Scientist: The target is the chromosome partitioning protein ParA from Gammaproteobacteria, possibly a single domain of it: MSIQNIRLLLNQLQDEIRTTDLDPETRRMIEDLEAEVQSVHDIDSDDADRDMDGADTTQIAEQATLLETRFAAEHPTAERVMREIINTLARIGI

The starting antibody Fv, numbered sequentially along each chain, is: VH: EVQLVQSGAEVKKPGASVKVSCKASGYYFLVTIMYWVRQAPGQGLEWIGEILPRYRDTNFNEKFKSRATLTVDTSTSTAYLELSSLRSEDTAVYYCARNGGLDYWGQGTLVTVSS VL: DIQMTQSPSSLSASVGDRVTITCKASQNINNDLAWFQQKPGKAPKGLIRSANRLRSGVPSRFSGSGSGTDFTLTISSLQPEDFATYYCQQYDDNSWTFGQGTKVEIK

Computed backbone of the complex, before any changes:
Amino acid sequence: MSIQNIRLLLNQLQDEIRTTDLDPETRRMIEDLEAEVQSVHDIDSDDADRDMDGADTTQIAEQATLLETRFAAEHPTAERVMREIINTLARIGI
Amino acid sequence: EVQLVQSGAEVKKPGASVKVSCKASGYYFLVTIMYWVRQAPGQGLEWIGEILPRYRDTNFNEKFKSRATLTVDTSTSTAYLELSSLRSEDTAVYYCARNGGLDYWGQGTLVTVSS
Amino acid sequence: DIQMTQSPSSLSASVGDRVTITCKASQNINNDLAWFQQKPGKAPKGLIRSANRLRSGVPSRFSGSGSGTDFTLTISSLQPEDFATYYCQQYDDNSWTFGQGTKVEIK
């Protein structure tokens, strides 16, 4: 599991929501999550998940949890992608 | 400040069960895997299993799968390990450790199983 | 199960010595390796993750190297407070496996 996997899952999320008319707050939350993930320094390698630092990933986990909850009622495929992001974060030791 | 505070030492007889608690504070408990590890006297570290509190998803070392139960109380940020059908070989210090296992271990709980 | 084998089982060294501890995995674990320090009566303390990433607050005399199956912990200049037992640990699959430990004694 790696930060690259999280970036791939975020791309998948964008595909899932591409045709969805999301409210502005949810759009902002997605943008904030993407920014937090982009701010994480990594080595572009198969083992990039070992490069994540703890403080930034706590914020990523909190934001992902909020988004998962927002998607649970009306966007089940996006919710599933968020759950995969949360499982990835929880396992890579941050 | 991250803290993991475990319950006190236990003395048990063979065949009994023990439940060790681990109260967490200072981090996002729900989305951080809690690991359980033990260490018999004079021996190395042995992984028991893990739980992800938000979903209560668990994974176990196969050695313990039939006897170990991992639970959480999310309202108190507390994780629990229950080990049943105790044997003398289960005498050990039991540790909780949060995700990453690198800097955040509980203080340990000595469980002594004696006839 | 992935087996982790440490060498040596114990060693004695003087303050200022370079100490090297090795850890061998029974199969490829990429860089999914951590090193821990444990002093008597205390919980283990994390030193290194991802084979070579030093944890915050760990002295720079500690370093890790290796990938795949062969890994090394090095203490470049041993200090009196480095008397401890050291463990490697793999986390490549959904389980943890620890090496048997290496006890470092200060002469």

Every structure and binding effect we discuss is computed, not measured.

What happens with heavy-chain I to A at position 33 and G to N at position 100?

Colleague: That mutant comes out ahead in the prediction and becomes the running best. In CDR-H1, A33 still rests on target A90 and R91 but adds a backbone hydrogen bond to A90, perhaps because a smaller side chain allows a closer approach. In CDR-H3, G100 only grazed target G93, whereas N100 hydrogen-bonds to the backbones of target M1 and R91. The pose shifts too, bringing light-chain R53 into a salt bridge with target D44, so neither mutation can claim the gain alone.

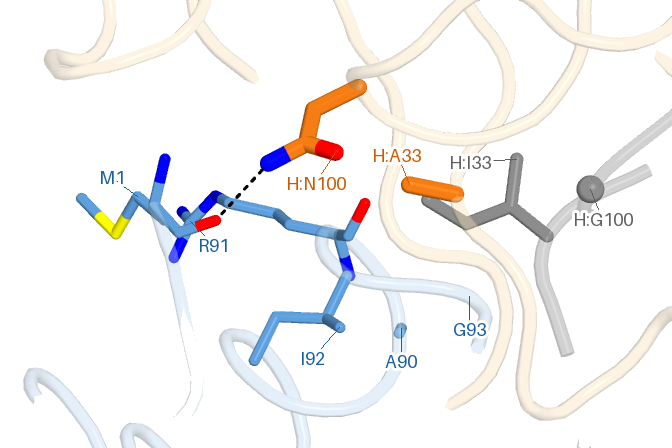
Heavy-chain I33A and G100N near target M1, A90 and R91, with old side chains gray, new ones orange and target residues blue. The close-ups each come from a single predicted structure, whose polar contacts are dashed; the text follows the consensus of the predictions, so the two can differ.

Scientist: How about heavy-chain L to F at position 52, with light-chain R to I at 49, L to S at 54 and Y to H at 91?

Colleague: It is inferior by the score. Heavy-chain F52, in CDR-H2, adds target A90 to leucine's packing on N87 and R91. Light-chain I49 and S54 reach target A48, and H91 keeps the backbone bond to target M1. Losing the salt bridge to target D44 may outweigh those additions.

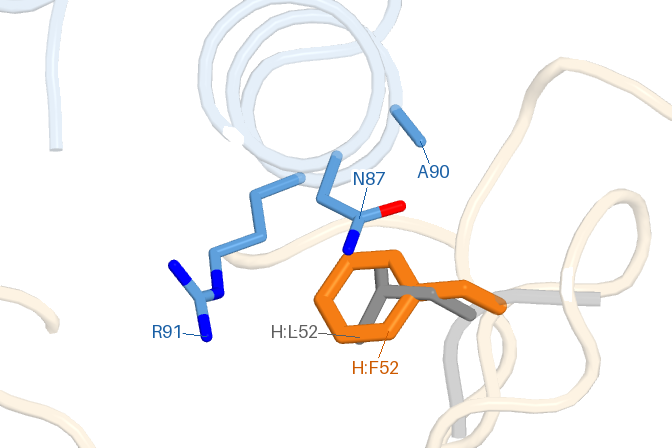
Heavy-chain L52F beside target N87, A90 and R91.

Scientist: And heavy-chain T to S at position 32 and R to Y at 54, plus light-chain D to Y at 92 and N to D at 94?

Colleague: This one falls behind in the prediction. Heavy-chain R54 only brushed target T65 and I86; Y54 packs on both and hydrogen-bonds to target E68. Heavy-chain S32 changes little. However, both mutated CDR-L3 residues lose their faint contacts, and the bonds to target M1 and D44 disappear, a plausible cost.

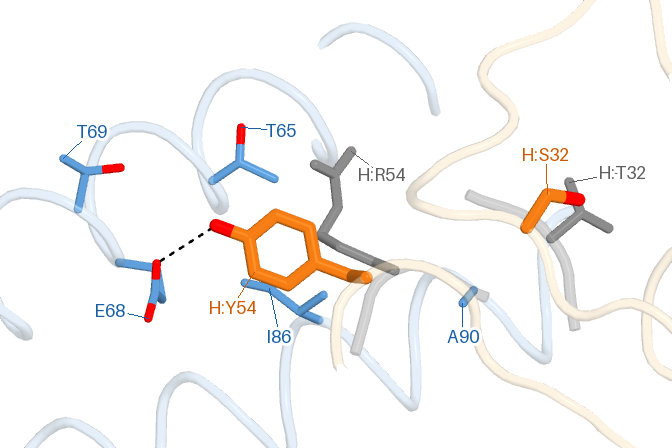
Heavy-chain R54Y and T32S near target T65, E68, I86 and A90.

Scientist: What about heavy-chain Y to W at position 28 and L to F at 52?

Colleague: By the score, it is far inferior. W28 adds target E62 to tyrosine's packing on T58, and F52 again gains target A90. The contacts don't explain the drop, though both mutants carrying F52 fare worse.

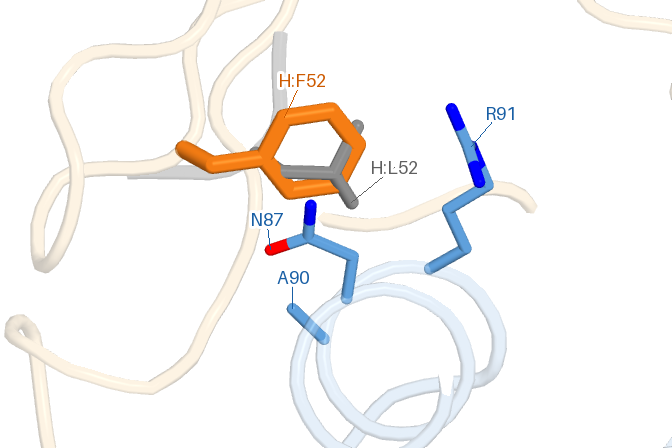
Heavy-chain L52F against target N87, A90 and R91.

Scientist: Suppose we take heavy-chain R to S at position 54, with light-chain L to F at 54 and Y to L at 91?

Colleague: The prediction puts it far behind. Heavy-chain S54 loses arginine's slight reach to the target, while light-chain F54 merely skims target S45. Light-chain L91 keeps the backbone bond to target M1. The pose shifts and the bridge to target D44 breaks, which may contribute.

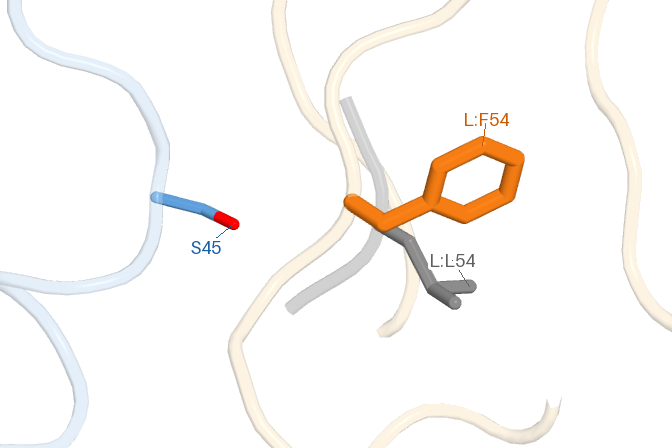
Light-chain L54F near target S45, with the old binder laid onto the new pose.

Scientist: What of heavy-chain D to E at position 57, with light-chain N to D at 31 and N to Y at 94?

Colleague: It comes out about level, so the running best stays. In CDR-H2, E57 keeps aspartate's hydrogen bond to target N87 but drops the salt bridge to R83. Light-chain Y94 packs on target M1, which asparagine only grazed, and light-chain position 31 stays out of contact.

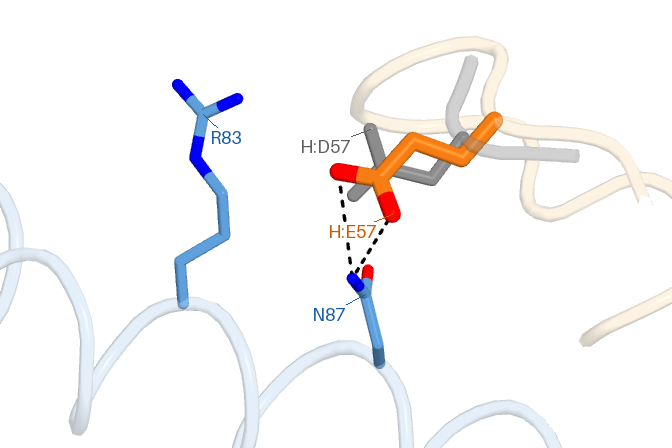
Heavy-chain D57E beside target R83 and N87.

Scientist: And heavy-chain T to W at position 32 with E to Q at 50?

Colleague: It is far inferior by the score, and the complex cannot be modelled reliably. T32 lay close to target A90, where tryptophan may not fit. E50 formed a salt bridge with target R91, which neutral glutamine cannot make. Either could be responsible.

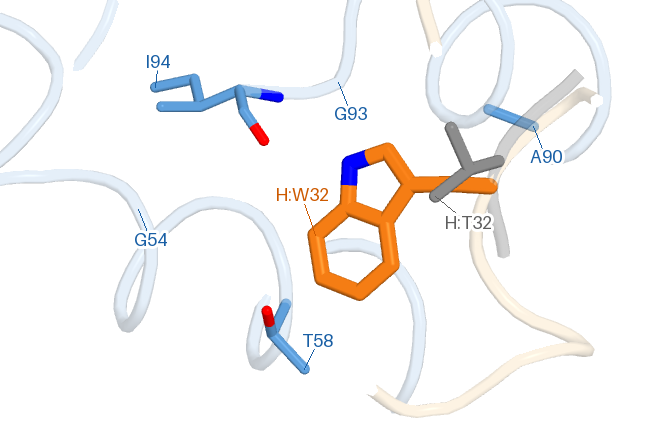
Heavy-chain T32W near target T58, A90 and G93.

Scientist: How do heavy-chain N to A at position 100 and G to P at 101 fare with light-chain D to Y at 32?

Colleague: They land far behind in the prediction. A100 keeps the backbone bond to target R91 but loses asparagine's packing there and its bond to target M1. Light-chain Y32 gains a hydrogen bond to target S2, yet light-chain Y91 lets go of M1. P101 makes no steady contact, though proline could distort CDR-H3.

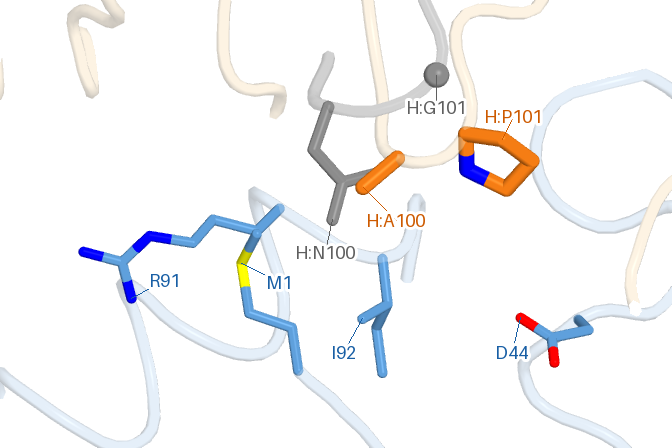
Heavy-chain N100A and G101P near target M1, R91 and I92.

Scientist: What about heavy-chain Y to K at position 35, L to A at 52 and D to L at 57, plus light-chain Y to L at 91?

Colleague: The score rates it far inferior, and its placement is too uncertain to read contacts. Y35 lay near target R91, so lysine might be repelled. Alanine has less surface for L52's packing on target N87 and R91, and L57 cannot pair with target R83. The causes can't be separated.

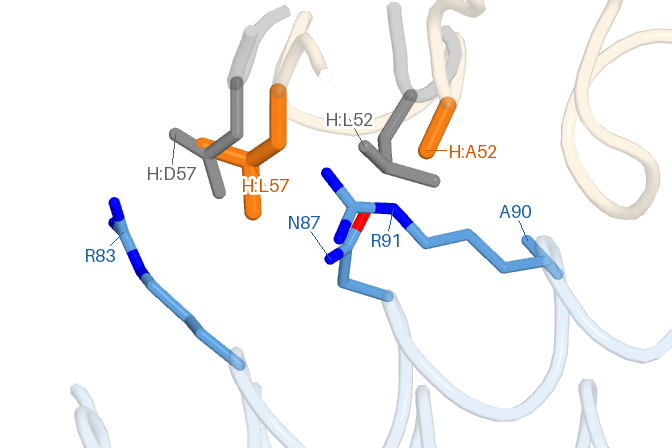
Heavy-chain L52A and D57L near target R83, N87 and R91.

Scientist: And just heavy-chain D to E at position 57 with light-chain N to Y at 94?

Colleague: It roughly ties in the prediction and isn't kept. This time E57 preserves both of aspartate's bonds. Y94 packs on target M1 and R91 and hydrogen-bonds to E84, while heavy-chain Y55 loses its bond to target E68. The added contacts bring no net benefit.

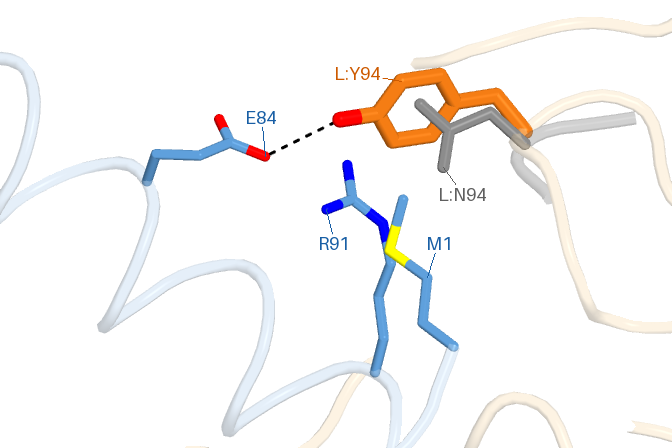
Light-chain N94Y beside target M1, E84 and R91.

Scientist: What follows from heavy-chain Y to S at position 28 and N to T at 99, with light-chain D to E at 32?

Colleague: That mutant is superior by the score and takes over as the running best. In CDR-H3, N99 only brushed the target, whereas T99 packs on target I92, plausibly through its methyl group. In CDR-L1, the longer E32 turns a faint touch into packing and a hydrogen bond to target M1's backbone. S28 gives up tyrosine's packing on target T58. The gain belongs to the three as a set.

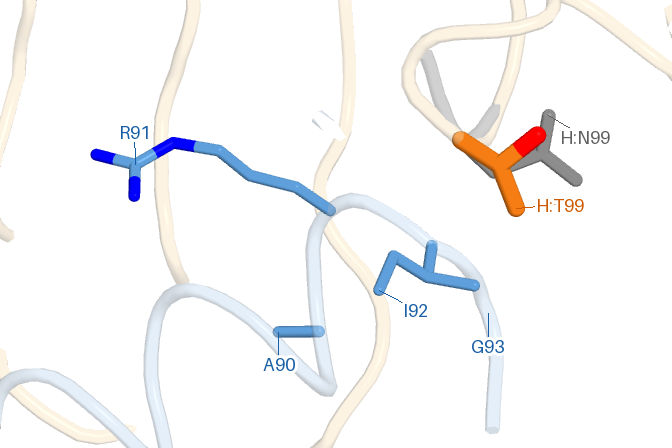
Heavy-chain N99T near target A90, R91, I92 and G93.

Scientist: Then heavy-chain T to Y at position 32, A to N at 33 and Y to N at 55, with light-chain Y to K at 91?

Colleague: It trails far behind in the prediction, without a trustworthy pose. Larger residues at 32 and 33 may crowd the approach to target A90. N55 lacks the ring that lay on target R83 and I86, and light-chain K91 adds charge where tyrosine's backbone held target M1.

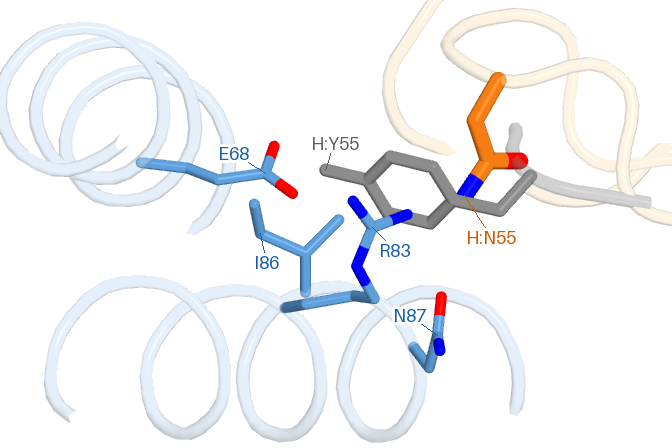
Heavy-chain Y55N near target E68, R83 and I86.

Scientist: How about heavy-chain R to Y at position 54 and G to S at 101, with light-chain D to Y at 92 and W to T at 96?

Colleague: It comes out ahead in the prediction, giving a new running best. Heavy-chain R54 packed on target T65; Y54 also covers I86 with its ring and offers E68 a hydroxyl. Light-chain Y92 makes a backbone bond to target M1, which aspartate only grazed. S101 and T96 have no steady contact, while heavy-chain S28 now reaches target T58 and E62. Both tyrosines appeared in an earlier losing mutant, so context evidently matters.

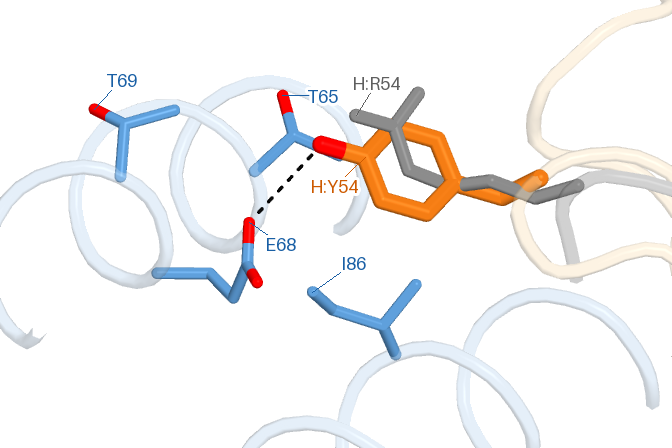
Heavy-chain R54Y beside target T65, E68 and I86.

Scientist: And heavy-chain D to H at position 57 with N to I at 100?

Colleague: By the score it is about equal, and the running best stands. H57 loses the bonds to target R83 and N87. I100 loses the bond to target M1 but retains both packing and the backbone bond at R91. Since the alanine mutant lost that packing, bulk may matter more here than polarity.

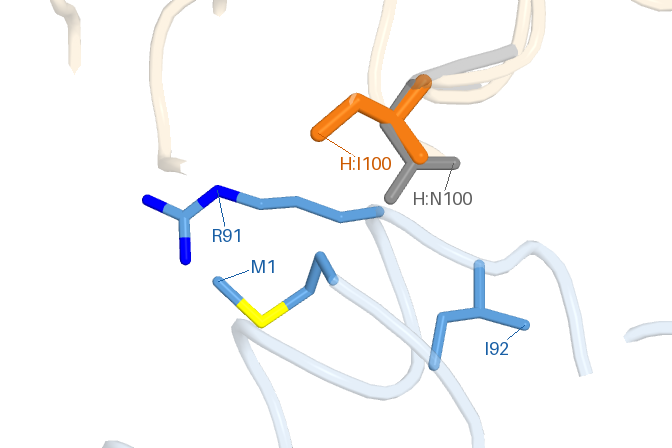
Heavy-chain N100I near target M1, R91 and I92.

Scientist: What about heavy-chain Y to F at position 55 and light-chain S to D at 56?

Colleague: The prediction is essentially unchanged, so neither is kept. F55 still packs on target R83 and I86, although both heavy-chain hydrogen bonds to target E68 vanish, suggesting the ring matters more than the hydroxyl. In CDR-L2, D56 puts negative charge near target D51 and D53, which serine only skimmed, without evident net cost.

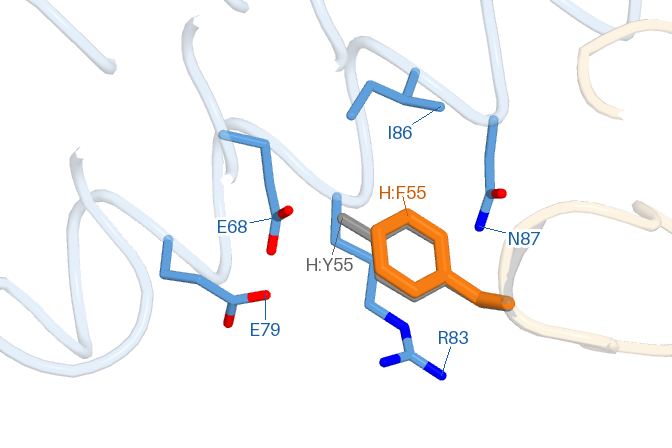
Heavy-chain Y55F near target E68, R83 and I86.

Scientist: And heavy-chain D to T at position 57 with Y to Q at 104?

Colleague: It is about even by the score and isn't carried forward. T57 only grazes target N87, and Q104 loses tyrosine's faint touch on target G54. Again, the salt bridge to target R83 looks dispensable.

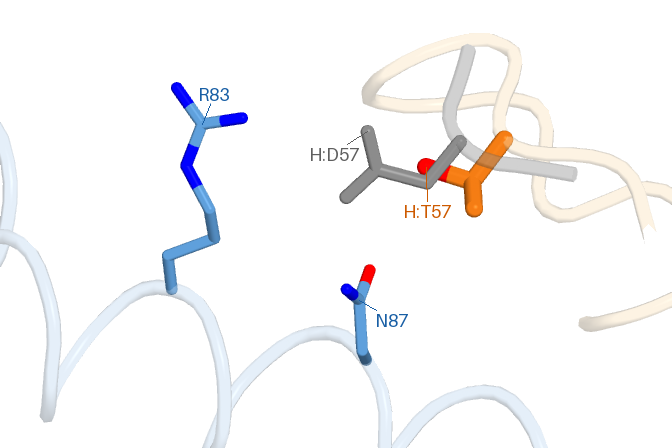
Heavy-chain D57T beside target R83 and N87.

Scientist: Which design is best overall?

Colleague: The mutant that introduced heavy-chain S101 and light-chain T96, which comes out far ahead of the start in the prediction, with a confidently modelled interface: VH: EVQLVQSGAEVKKPGASVKVSCKASGYSFLVTAMYWVRQAPGQGLEWIGEILPYYRDTNFNEKFKSRATLTVDTSTSTAYLELSSLRSEDTAVYYCARTNSLDYWGQGTLVTVSS VL: DIQMTQSPSSLSASVGDRVTITCKASQNINNELAWFQQKPGKAPKGLIRSANRLRSGVPSRFSGSGSGTDFTLTISSLQPEDFATYYCQQYYDNSTTFGQGTKVEIK

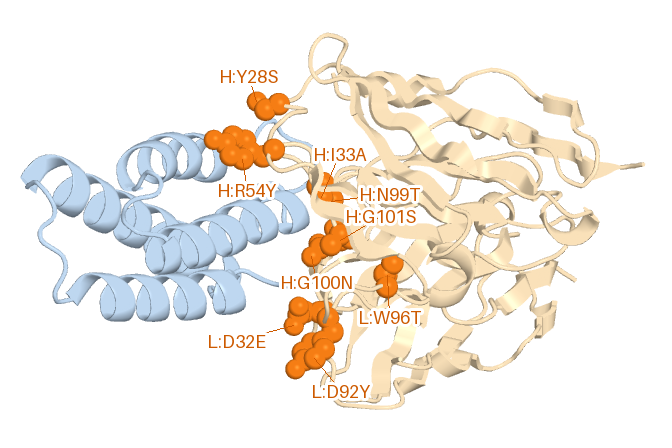
The final complex, target pale blue and binder pale orange, with side chains that differ from the start as orange spheres.

Scientist: So what does this target want from a binder?

Colleague: The predictions favor a close fit around target A90, R91 and I92: in the heavy chain, a small A33, acidic E50, leucine at 52, threonine at 99, and enough side chain at 100 to pack on R91. They favor aromatic rings at heavy-chain 54 and 55 over target T65, R83 and I86. Target M1 is held by light-chain E32 and the backbones of light-chain 91 and 92, while light-chain R49 and R55 pair with acidic target D44 and D53. Heavy-chain 57 tolerates several polar residues.

They disfavor bulky residues at heavy-chain 32, phenylalanine at 52, proline at 101 and losing the charge at 50, though each of those appears only alongside other mutations.